# Nanobody contacts with Helicobacter ribonuclease P protein

The surface this nanobody covers on the protein component of Helicobacter ribonuclease P is mostly helical, with contributions from strands and a loop. It mixes hydrophobic side chains with polar and charged ones.

Target sequence: MKLDSLKTKAEFDFIYKNARRFFHKSFVLYALRISHYKPKHFKDKRILEGIKSHQATLYLGLSISRKIGKANKRNLIKRRVRAIVYENRATFADFIFVFVAKEGITNVDFATLRADILFSFVKICEMYAKAPKAPMSRIES

Starting nanobody: QVQLVETGGGLVQPGGSLRLSCTASGFTFSLYIMTWYRQAPGKQRELVAVILAGGGYTNYTDSVRGRFTISRDNTKNMVYLQMNSLKPEDTAVYYCNVLAGDSWGQGTQVTVSS

Folding the sequences together gives this model.
Amino acid sequence: MKLDSLKTKAEFDFIYKNARRFFHKSFVLYALRISHYKPKHFKDKRILEGIKSHQATLYLGLSISRKIGKANKRNLIKRRVRAIVYENRATFADFIFVFVAKEGITNVDFATLRADILFSFVKICEMYAKAPKAPMSRIES
Amino acid sequence: QVQLVETGGGLVQPGGSLRLSCTASGFTFSLYIMTWYRQAPGKQRELVAVILAGGGYTNYTDSVRGRFTISRDNTKNMVYLQMNSLKPEDTAVYYCNVLAGDSWGQGTQVTVSS
């Protein structure tokens, strides 16, 4: 299972526009399931194809602004989020994530951050299950 | 191919307990987040509980929190749901799955009635 990064503003903007999201008090998590997404616009199709050309099984973009804290604290948050996503890479395969930190996240310990990220992902998966995509909820194959 | 077999359902009085089991095969079980769902007649399937691949974190829908406990045994490829203080509104077919999984077992019926 290969985890790759989102790198460009266009890639981040694509996710902000098209992904499901869940607001938490310390962050926002965006998640888009690649196999279930059908681009409506040519520009979105090209950006998605560009991301997929890196041939990873999942992707993560981190948006951690300077207002969050000093560089060492921002880097700690980045390492923790990457570790949590990588630890669960089998389940998270077929997803593109963007994690957006909010002020106050530097005061959250690792165990709490992990629990909150995973809760947020579960809630996003519930959003996908409620959409009328019959193959997800009933296929035995 | 992914296979999920749920067992342990039955008829129980309000306040009673049941333990559900799920045997999983066709994938590397220890790498996956596992879930329990339930579906009451005429209702959509709803998430009940979730457990991380390593087993160190669990979470529950509010209506079962404090009454149900999810657990797993990665050496046996099994996930469990201990259900205590059962109520009539817990009556449903219960299913296990990987999180965001597309393959479903037959489920196991839980009926809570006096």
């Amino acid at each position: 299972m290969k985890l790759d990064s989102l790198k460009t503003k266009a890639e981040f903007d694509f996710i902000y526009k098209n992904a499901r999201r869940f607001f938490h008090k310390s962050f926002v998590l965006y998640a888009l399931r690649i196999s279930h997404y059908k681009p409506k616009h040519f520009k979105d199709k090209r950006i998605l194809e560009g991301i997929k050309s890196h041939q990873a099984t999942l992707y993560l973009g981190l948006s951690i602004s300077r207002k969050i804290g000093k560089a060492n604290k921002r880097n700690l948050i980045k390492r923790r989020v990457r570790a949590i996503v990588y630890e669960n890479r089998a389940t998270f395969a077929d997803f593109i994530f963007v994690f957006v930190a909010k002020e106050g996240i530097t005061n959250v310990d690792f165990a709490t951050l992990r629990a909150d990220i995973l809760f947020s992902f579960v809630k996003i998966c519930e959003m996908y299950a409620k959409a009328p995509k019959a193959p997800m909820s009933r296929i035995e194959s | 191919q992914v296979q999920l077999v749920e067992t342990g359902g039955g008829l129980v009085q309000p306040g009673g307990s049941l333990r559900l089991s799920c045997t999983a095969s066709g994938f590397t079980f220890s790498l996956y987040i596992m879930t329990w769902y339930r579906q009451a007649p005429g209702k959509q399937r709803e998430l009940v509980a979730v457990i991380l691949a390593g087993g160190g974190y669990t979470n529950y829908t509010d209506s079962v929190r404090g009454r149900f406990t999810i657990s797993r045994d990665n050496t046996k490829n099994m996930v469990y749901l201990q259900m205590n203080s059962l109520k009539p509104e817990d009556t449903a077919v219960y299913y296990c799955n990987v999180l965001a999984g597309d393959s479903w077992g037959q489920g196991t019926q839980v009926t809570v009635s006096s």

All structures and binding effects here are computed, and only experiments could confirm them. Each step makes one or more swaps in the parent sequence, the best binder so far. Numbering runs sequentially along each chain rather than following an antibody scheme.

## The CDR2 and CDR3 loops

Step 1. Is a gain, a loss or no change predicted from Y57->N, L99->Y and D102->Y together?

Result: A loss. In the starting binder, Y57 rests on target A115, L99 lies against target T91, F121 and C125, and D102 grazes target R33 and P135. The variant cannot be placed reliably, so no single swap can be blamed.

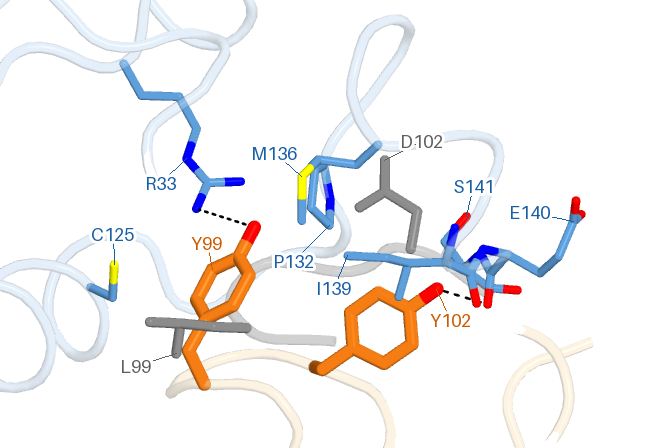
L99->Y and D102->Y near target R33, C125 and P132, with old side chains gray, new ones orange and target residues blue. Each close-up shows one of several predicted models, with close polar atoms joined by dashes; only those that persist from model to model count as bonds in the text.

Step 2. Is predicted binding lower or higher after Y57->E?

Result: Higher, and E57 joins the parent sequence. This CDR2 position trades packing on target A115 for a salt bridge with target R114, and the paired charges plausibly explain the gain. The binder also shifts: its Y32, Y37 and V50 pick up target T91, E126 and F119 respectively, while its L99 leaves target F121.

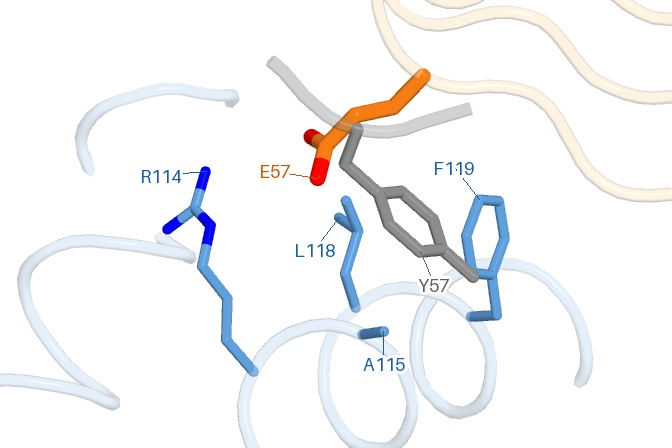
Y57->E with target R114, A115, L118 and F119.

## Across the three loops

Step 3. Does the variant with L31->Y, L52->M and T58->M retain less predicted affinity than the parent sequence?

Result: Yes, it retains less. Binder position 31 still only brushes target A90 and T91, position 52 still meets target L118, and position 58 loses a faint touch on target F119. The pose moves, breaking the contacts of binder Y37 and V50 with target E126 and F119, which may account for the loss.

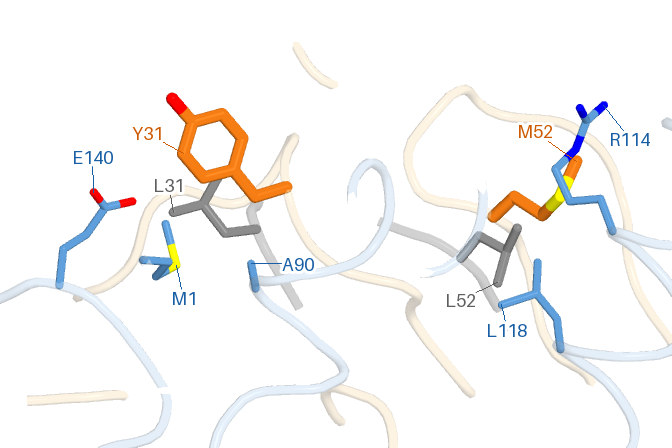
L31->Y and L52->M with target A90, R114 and L118.

Step 4. Gain, loss or no change from D102->Y in CDR3?

Result: A predicted loss. In the current parent sequence, D102 forms a salt bridge with target R33, hydrogen-bonds to target H36 and lies against target K130. Tyrosine keeps only R33, through packing and a hydrogen bond, apparently a poor substitute for a negative charge beside this basic patch.

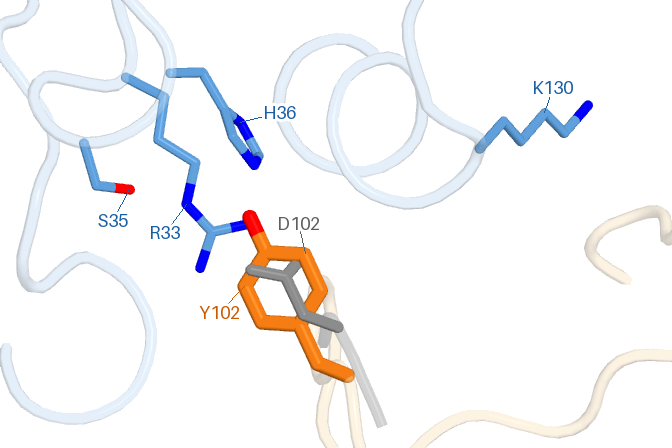
D102->Y with target R33, S35, H36 and K130.

Step 5. Is modelled binding lower or higher after L31->I in CDR1?

Result: Neither; it is essentially the same, and L31 stays. Isoleucine settles against target A90, which leucine only skims, while binder V50 loses target F119. Closer contact here brings no net benefit.

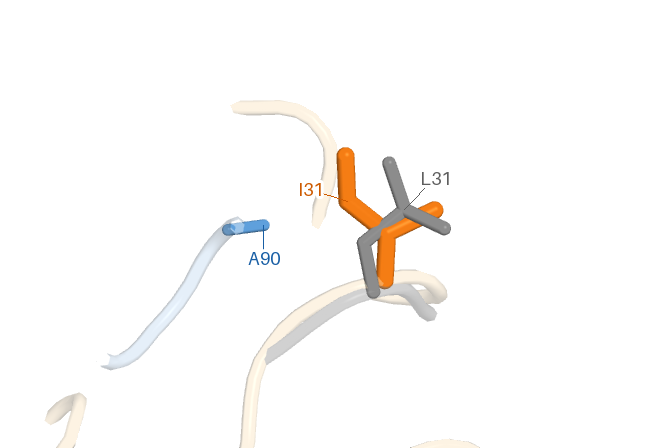
L31->I beside target A90.

Step 6. Does the L99->K variant retain less predicted affinity than the parent sequence?

Result: Yes, far less. Binder L99 sits among target T91, V122, C125 and E126, and with lysine no dependable pose emerges. Burying a charge in this largely nonpolar site is probably costly, even with a glutamate nearby.

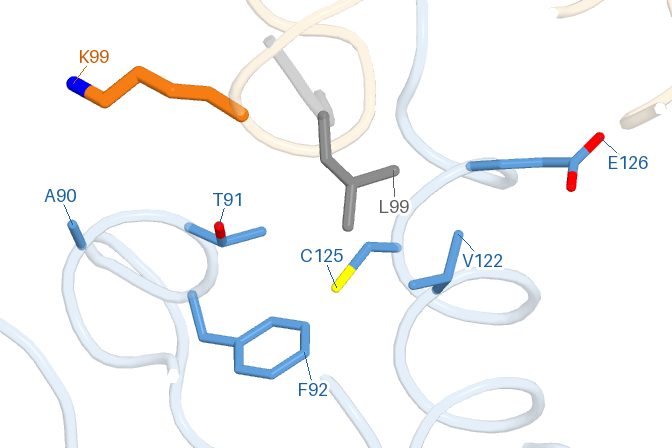
L99->K with target T91, V122, C125 and E126.

Step 7. Gain, loss or no change from I33->M in CDR1?

Result: No appreciable change is predicted, so I33 stays. Both residues contact target N88 and T91 and make a backbone hydrogen bond to T91. Methionine also reaches target F92, but the two hydrophobic side chains seem to serve about equally well.

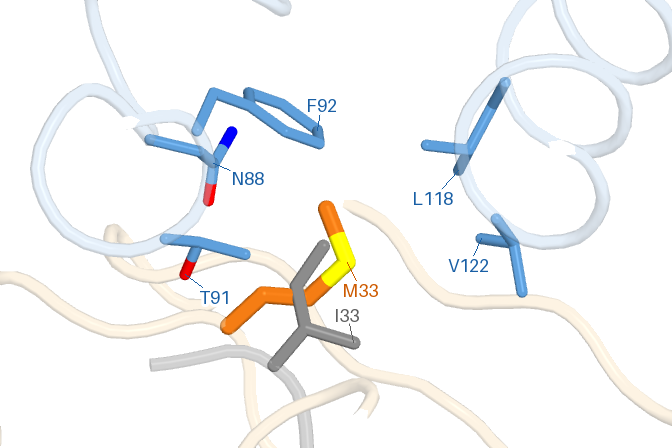
I33->M with target N88, T91 and F92.

## CDR3 and its surroundings

Step 8. Is predicted binding lower or higher after L31->I, L99->N and D102->G?

Result: Much lower, with no trustworthy pose. Since L31->I is neutral alone, suspicion falls on CDR3, where a polar amide replaces the leucine against target V122 and C125, and glycine removes the charge paired with target R33.

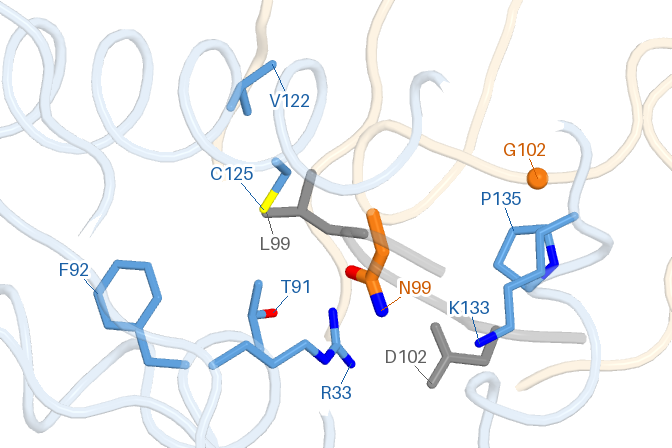
L99->N and D102->G with target R33, T91, V122 and C125.

Step 9. Does the D102->R variant retain less computed affinity than the parent sequence?

Result: Yes, far less. The salt bridge gives way to a positive charge close to target R33, and the contacts with target H36 and K130 disappear. Repulsion likely compounds the lost attraction.

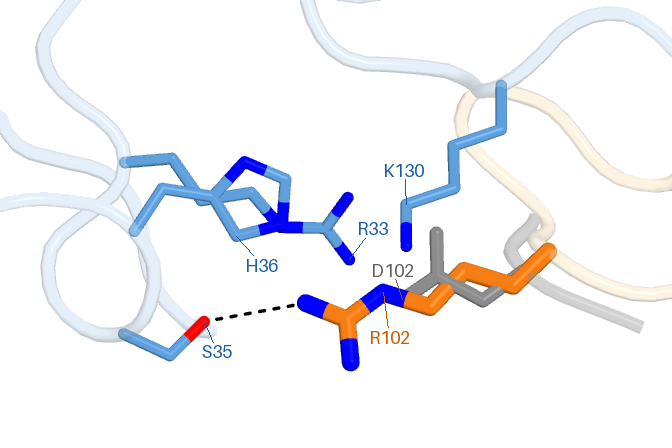
D102->R with target R33, S35, H36 and K130.

Step 10. Gain, loss or no change from D102->G alone?

Result: A predicted loss. Glycine has no side chain to engage target R33, H36 or K130. The penalty is milder than with arginine, as expected if an attraction is removed without adding repulsion.

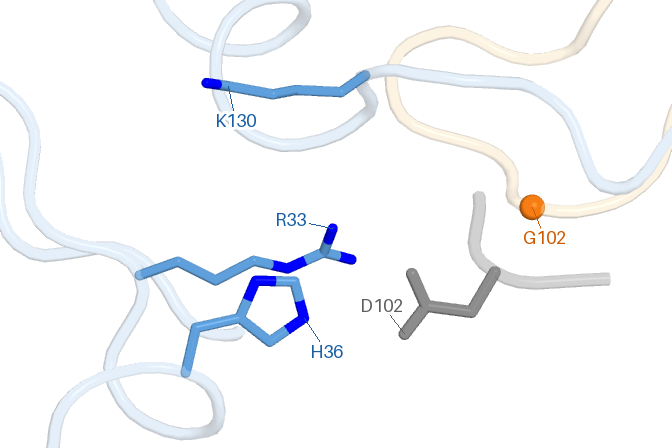
D102->G with target R33, H36 and K130.

Step 11. Is modelled binding lower or higher after Y32->I, L99->Y and G101->R?

Result: Much lower. In the parent sequence, Y32 covers target A90 and T91, L99 fills the adjoining site, and G101 makes no lasting contact. The variant's placement is uncertain, as in step 1, which also includes L99->Y. Crowding by that ring is possible, but neither step isolates it.

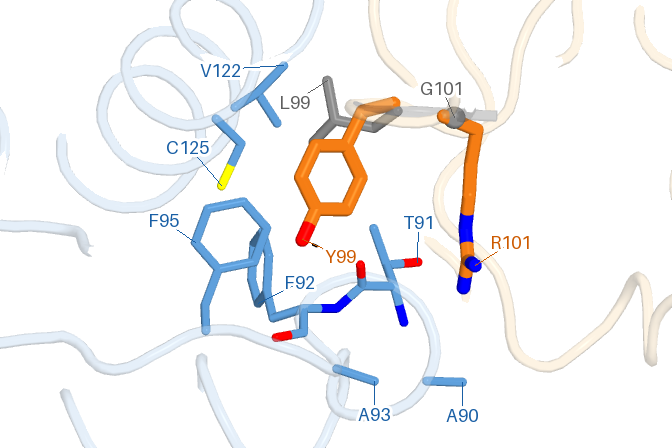
L99->Y and G101->R with target T91, F95, V122 and C125.

Step 12. Does the D102->N variant retain less predicted affinity than the parent sequence?

Result: Yes, it retains less. Asparagine has nearly the shape of aspartate but is neutral, and it merely grazes target R33. This is the clearest sign that the charge itself matters.

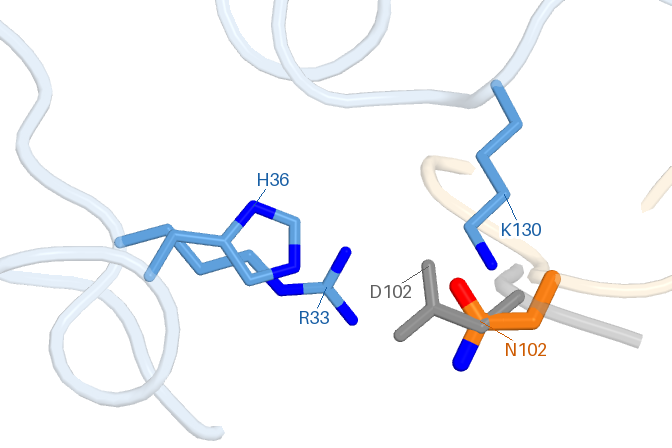
D102->N with target R33, H36 and K130.

Step 13. Gain, loss or no change from L99->V, A100->S and D102->L?

Result: A predicted loss. Binder V99 keeps target T91 and V122 but not C125 or E126. Binder S100 holds the backbone hydrogen bond to target R33 but leaves target C125, and binder L102 cannot form the salt bridge. Judging by the single swaps at 102, the missing charge could be explanation enough.

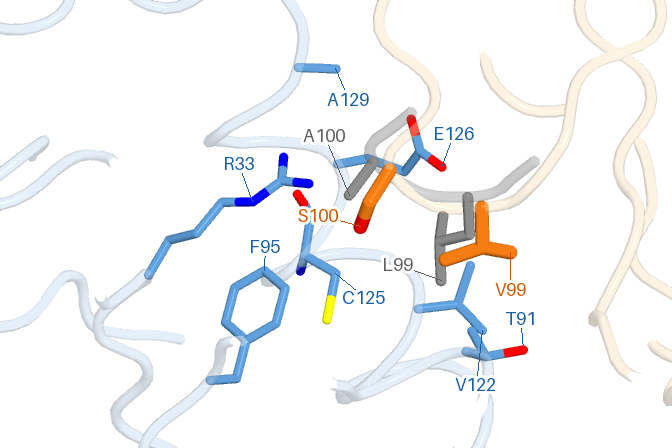
L99->V and A100->S with target R33, T91, V122 and C125.

## Around target N88 to F95

Step 14. Is predicted binding lower or higher after A53->V in CDR2?

Result: Higher, and V53 joins E57 in the parent sequence. Alanine has no stable contact and valine only brushes target N88, so direct contact explains little. The benefit may be indirect, as binder I33 now meets target F92 and binder L52 meets target F119.

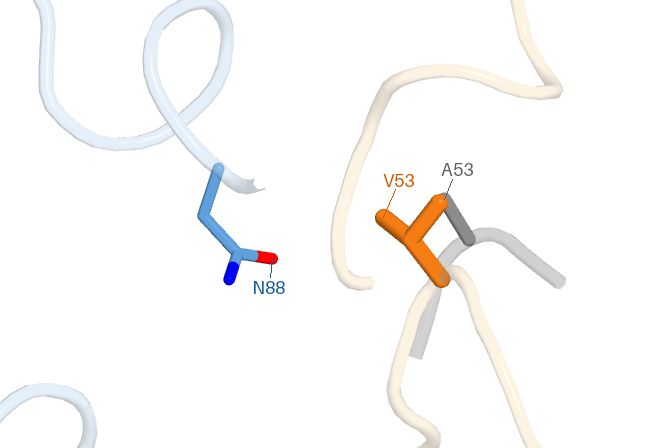
A53->V beside target N88.

Step 15. Does the A100->K variant retain less predicted affinity than the parent sequence?

Result: Yes, far less. Binder A100 tucks against target F95 and C125 and makes a backbone hydrogen bond to target R33. Lysine hydrogen-bonds to the backbone of target T91 and A93, but loses the bond to R33 and puts its positive charge near that arginine. Those costs seem to dominate.

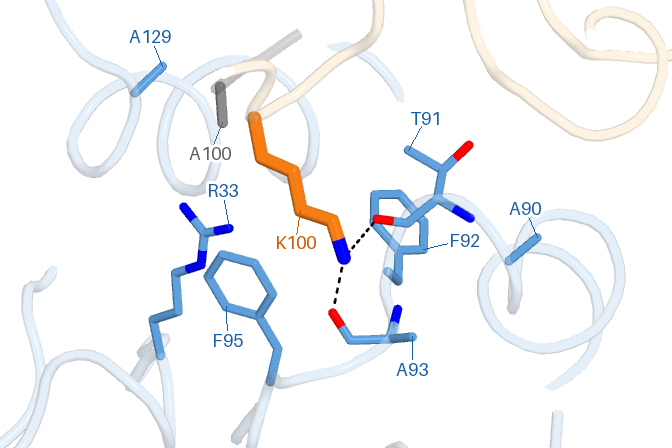
A100->K with target R33, T91, A93 and F95.

Step 16. Gain, loss or no change from I33->V?

Result: A large predicted loss. Valine, one carbon smaller, keeps the contacts with target T91 but misses target F92. The pose shifts, separating binder Y32 from target T91 and binder framework residue R45 from target A129. Earlier parent sequences manage without the F92 contact, so the wider rearrangement may matter more.

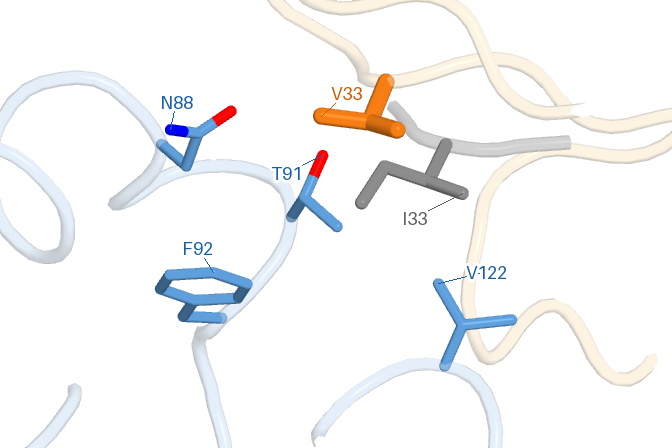
I33->V with target N88, T91, F92 and V122.

Step 17. Is computed binding lower or higher after A100->Y?

Result: Much lower. The ring presses against target R33, F95, C125 and Y128, yet the backbone hydrogen bond to R33 is gone. The binder moves, its Y32 leaving target T91 and its I33 leaving target F92. The added bulk appears to displace more useful contacts than it creates.

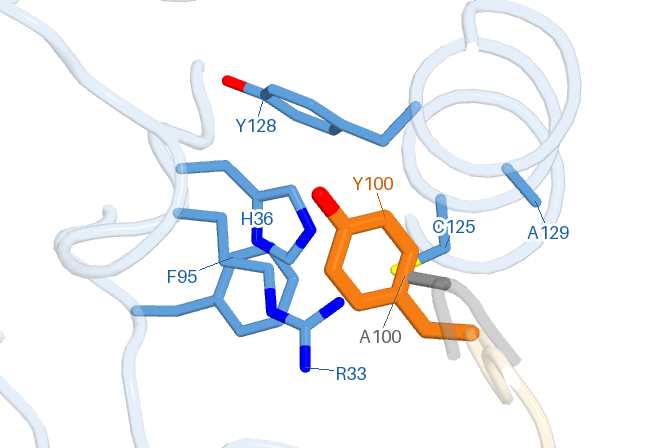
A100->Y with target R33, F95, C125 and Y128.

Step 18. Does the variant with L52->G, L99->A and A100->K retain less predicted affinity than the parent sequence?

Result: No, it holds far more, and all three swaps are kept. Binder G52 only skims target L118, and binder A99 lightly touches target T91, F121 and V122. In a shifted pose, binder K100 hydrogen-bonds to the backbone of target A90, T91 and A93 while preserving the backbone bond to target R33. Binder I33, T35 and L47 gain target L118, V122 and F119 respectively, though framework contacts of R45 with target A129 and L47 with target E126 are lost.

Lysine alone is harmful in step 15, so trimming one or both leucines may let the binder settle where the lysine's amino group finds backbone oxygens away from the arginine's charge. The credit belongs to the combination.

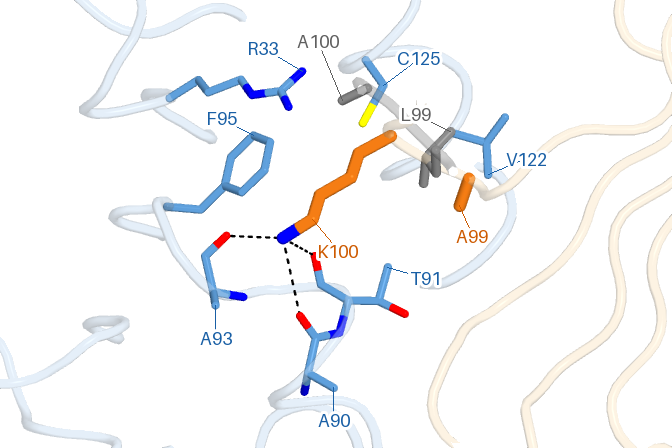
A100->K and L99->A with target R33, A90, T91, A93 and V122.

## The whole interface

The best design comes from step 18. It carries L52->G, A53->V, Y57->E, L99->A and A100->K, and is predicted to bind far better than the start, with a confidently modelled interface.

Final nanobody: QVQLVETGGGLVQPGGSLRLSCTASGFTFSLYIMTWYRQAPGKQRELVAVIGVGGGETNYTDSVRGRFTISRDNTKNMVYLQMNSLKPEDTAVYYCNVAKGDSWGQGTQVTVSS

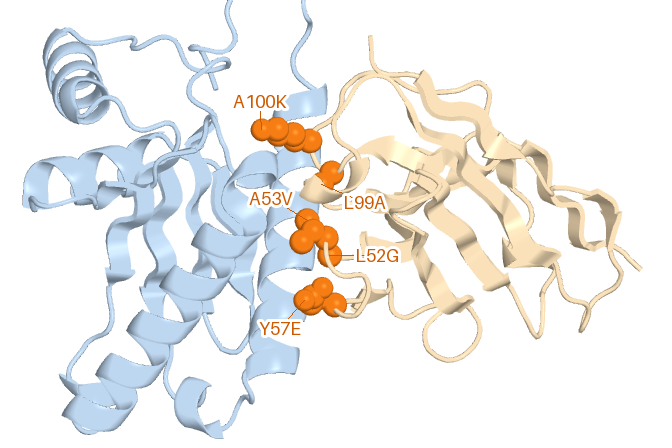
The final complex, with the target pale blue, the binder pale orange and side chains that differ from the start as orange spheres.

The predictions favor a hydrophobic center with well-placed polar partners around it. Binder Y32 and I33 cover the target helix around T91, and position 33 appears to need the reach of isoleucine or methionine. Binder T35, L47 and V50 gather on target V122. Nearby, binder Y37 hydrogen-bonds to target E126, and binder N59 to target D116 and the A115 backbone.

Glutamate is favored at binder position 57, pairing with target R114 despite nearby target E87, and valine is preferred to alanine at 53. Aspartate at binder position 102 outperforms every replacement tried, although its salt bridge is not among the final design's main contacts. Lysine at 100 is favored only in the variant that also has the small G52 and A99.

The predictions argue against lysine at binder position 99, and less certainly against tyrosine or asparagine there. They also disfavor valine at 33, a neutral or positive residue at 102, and bulk at 100 that costs the backbone hydrogen bond to target R33.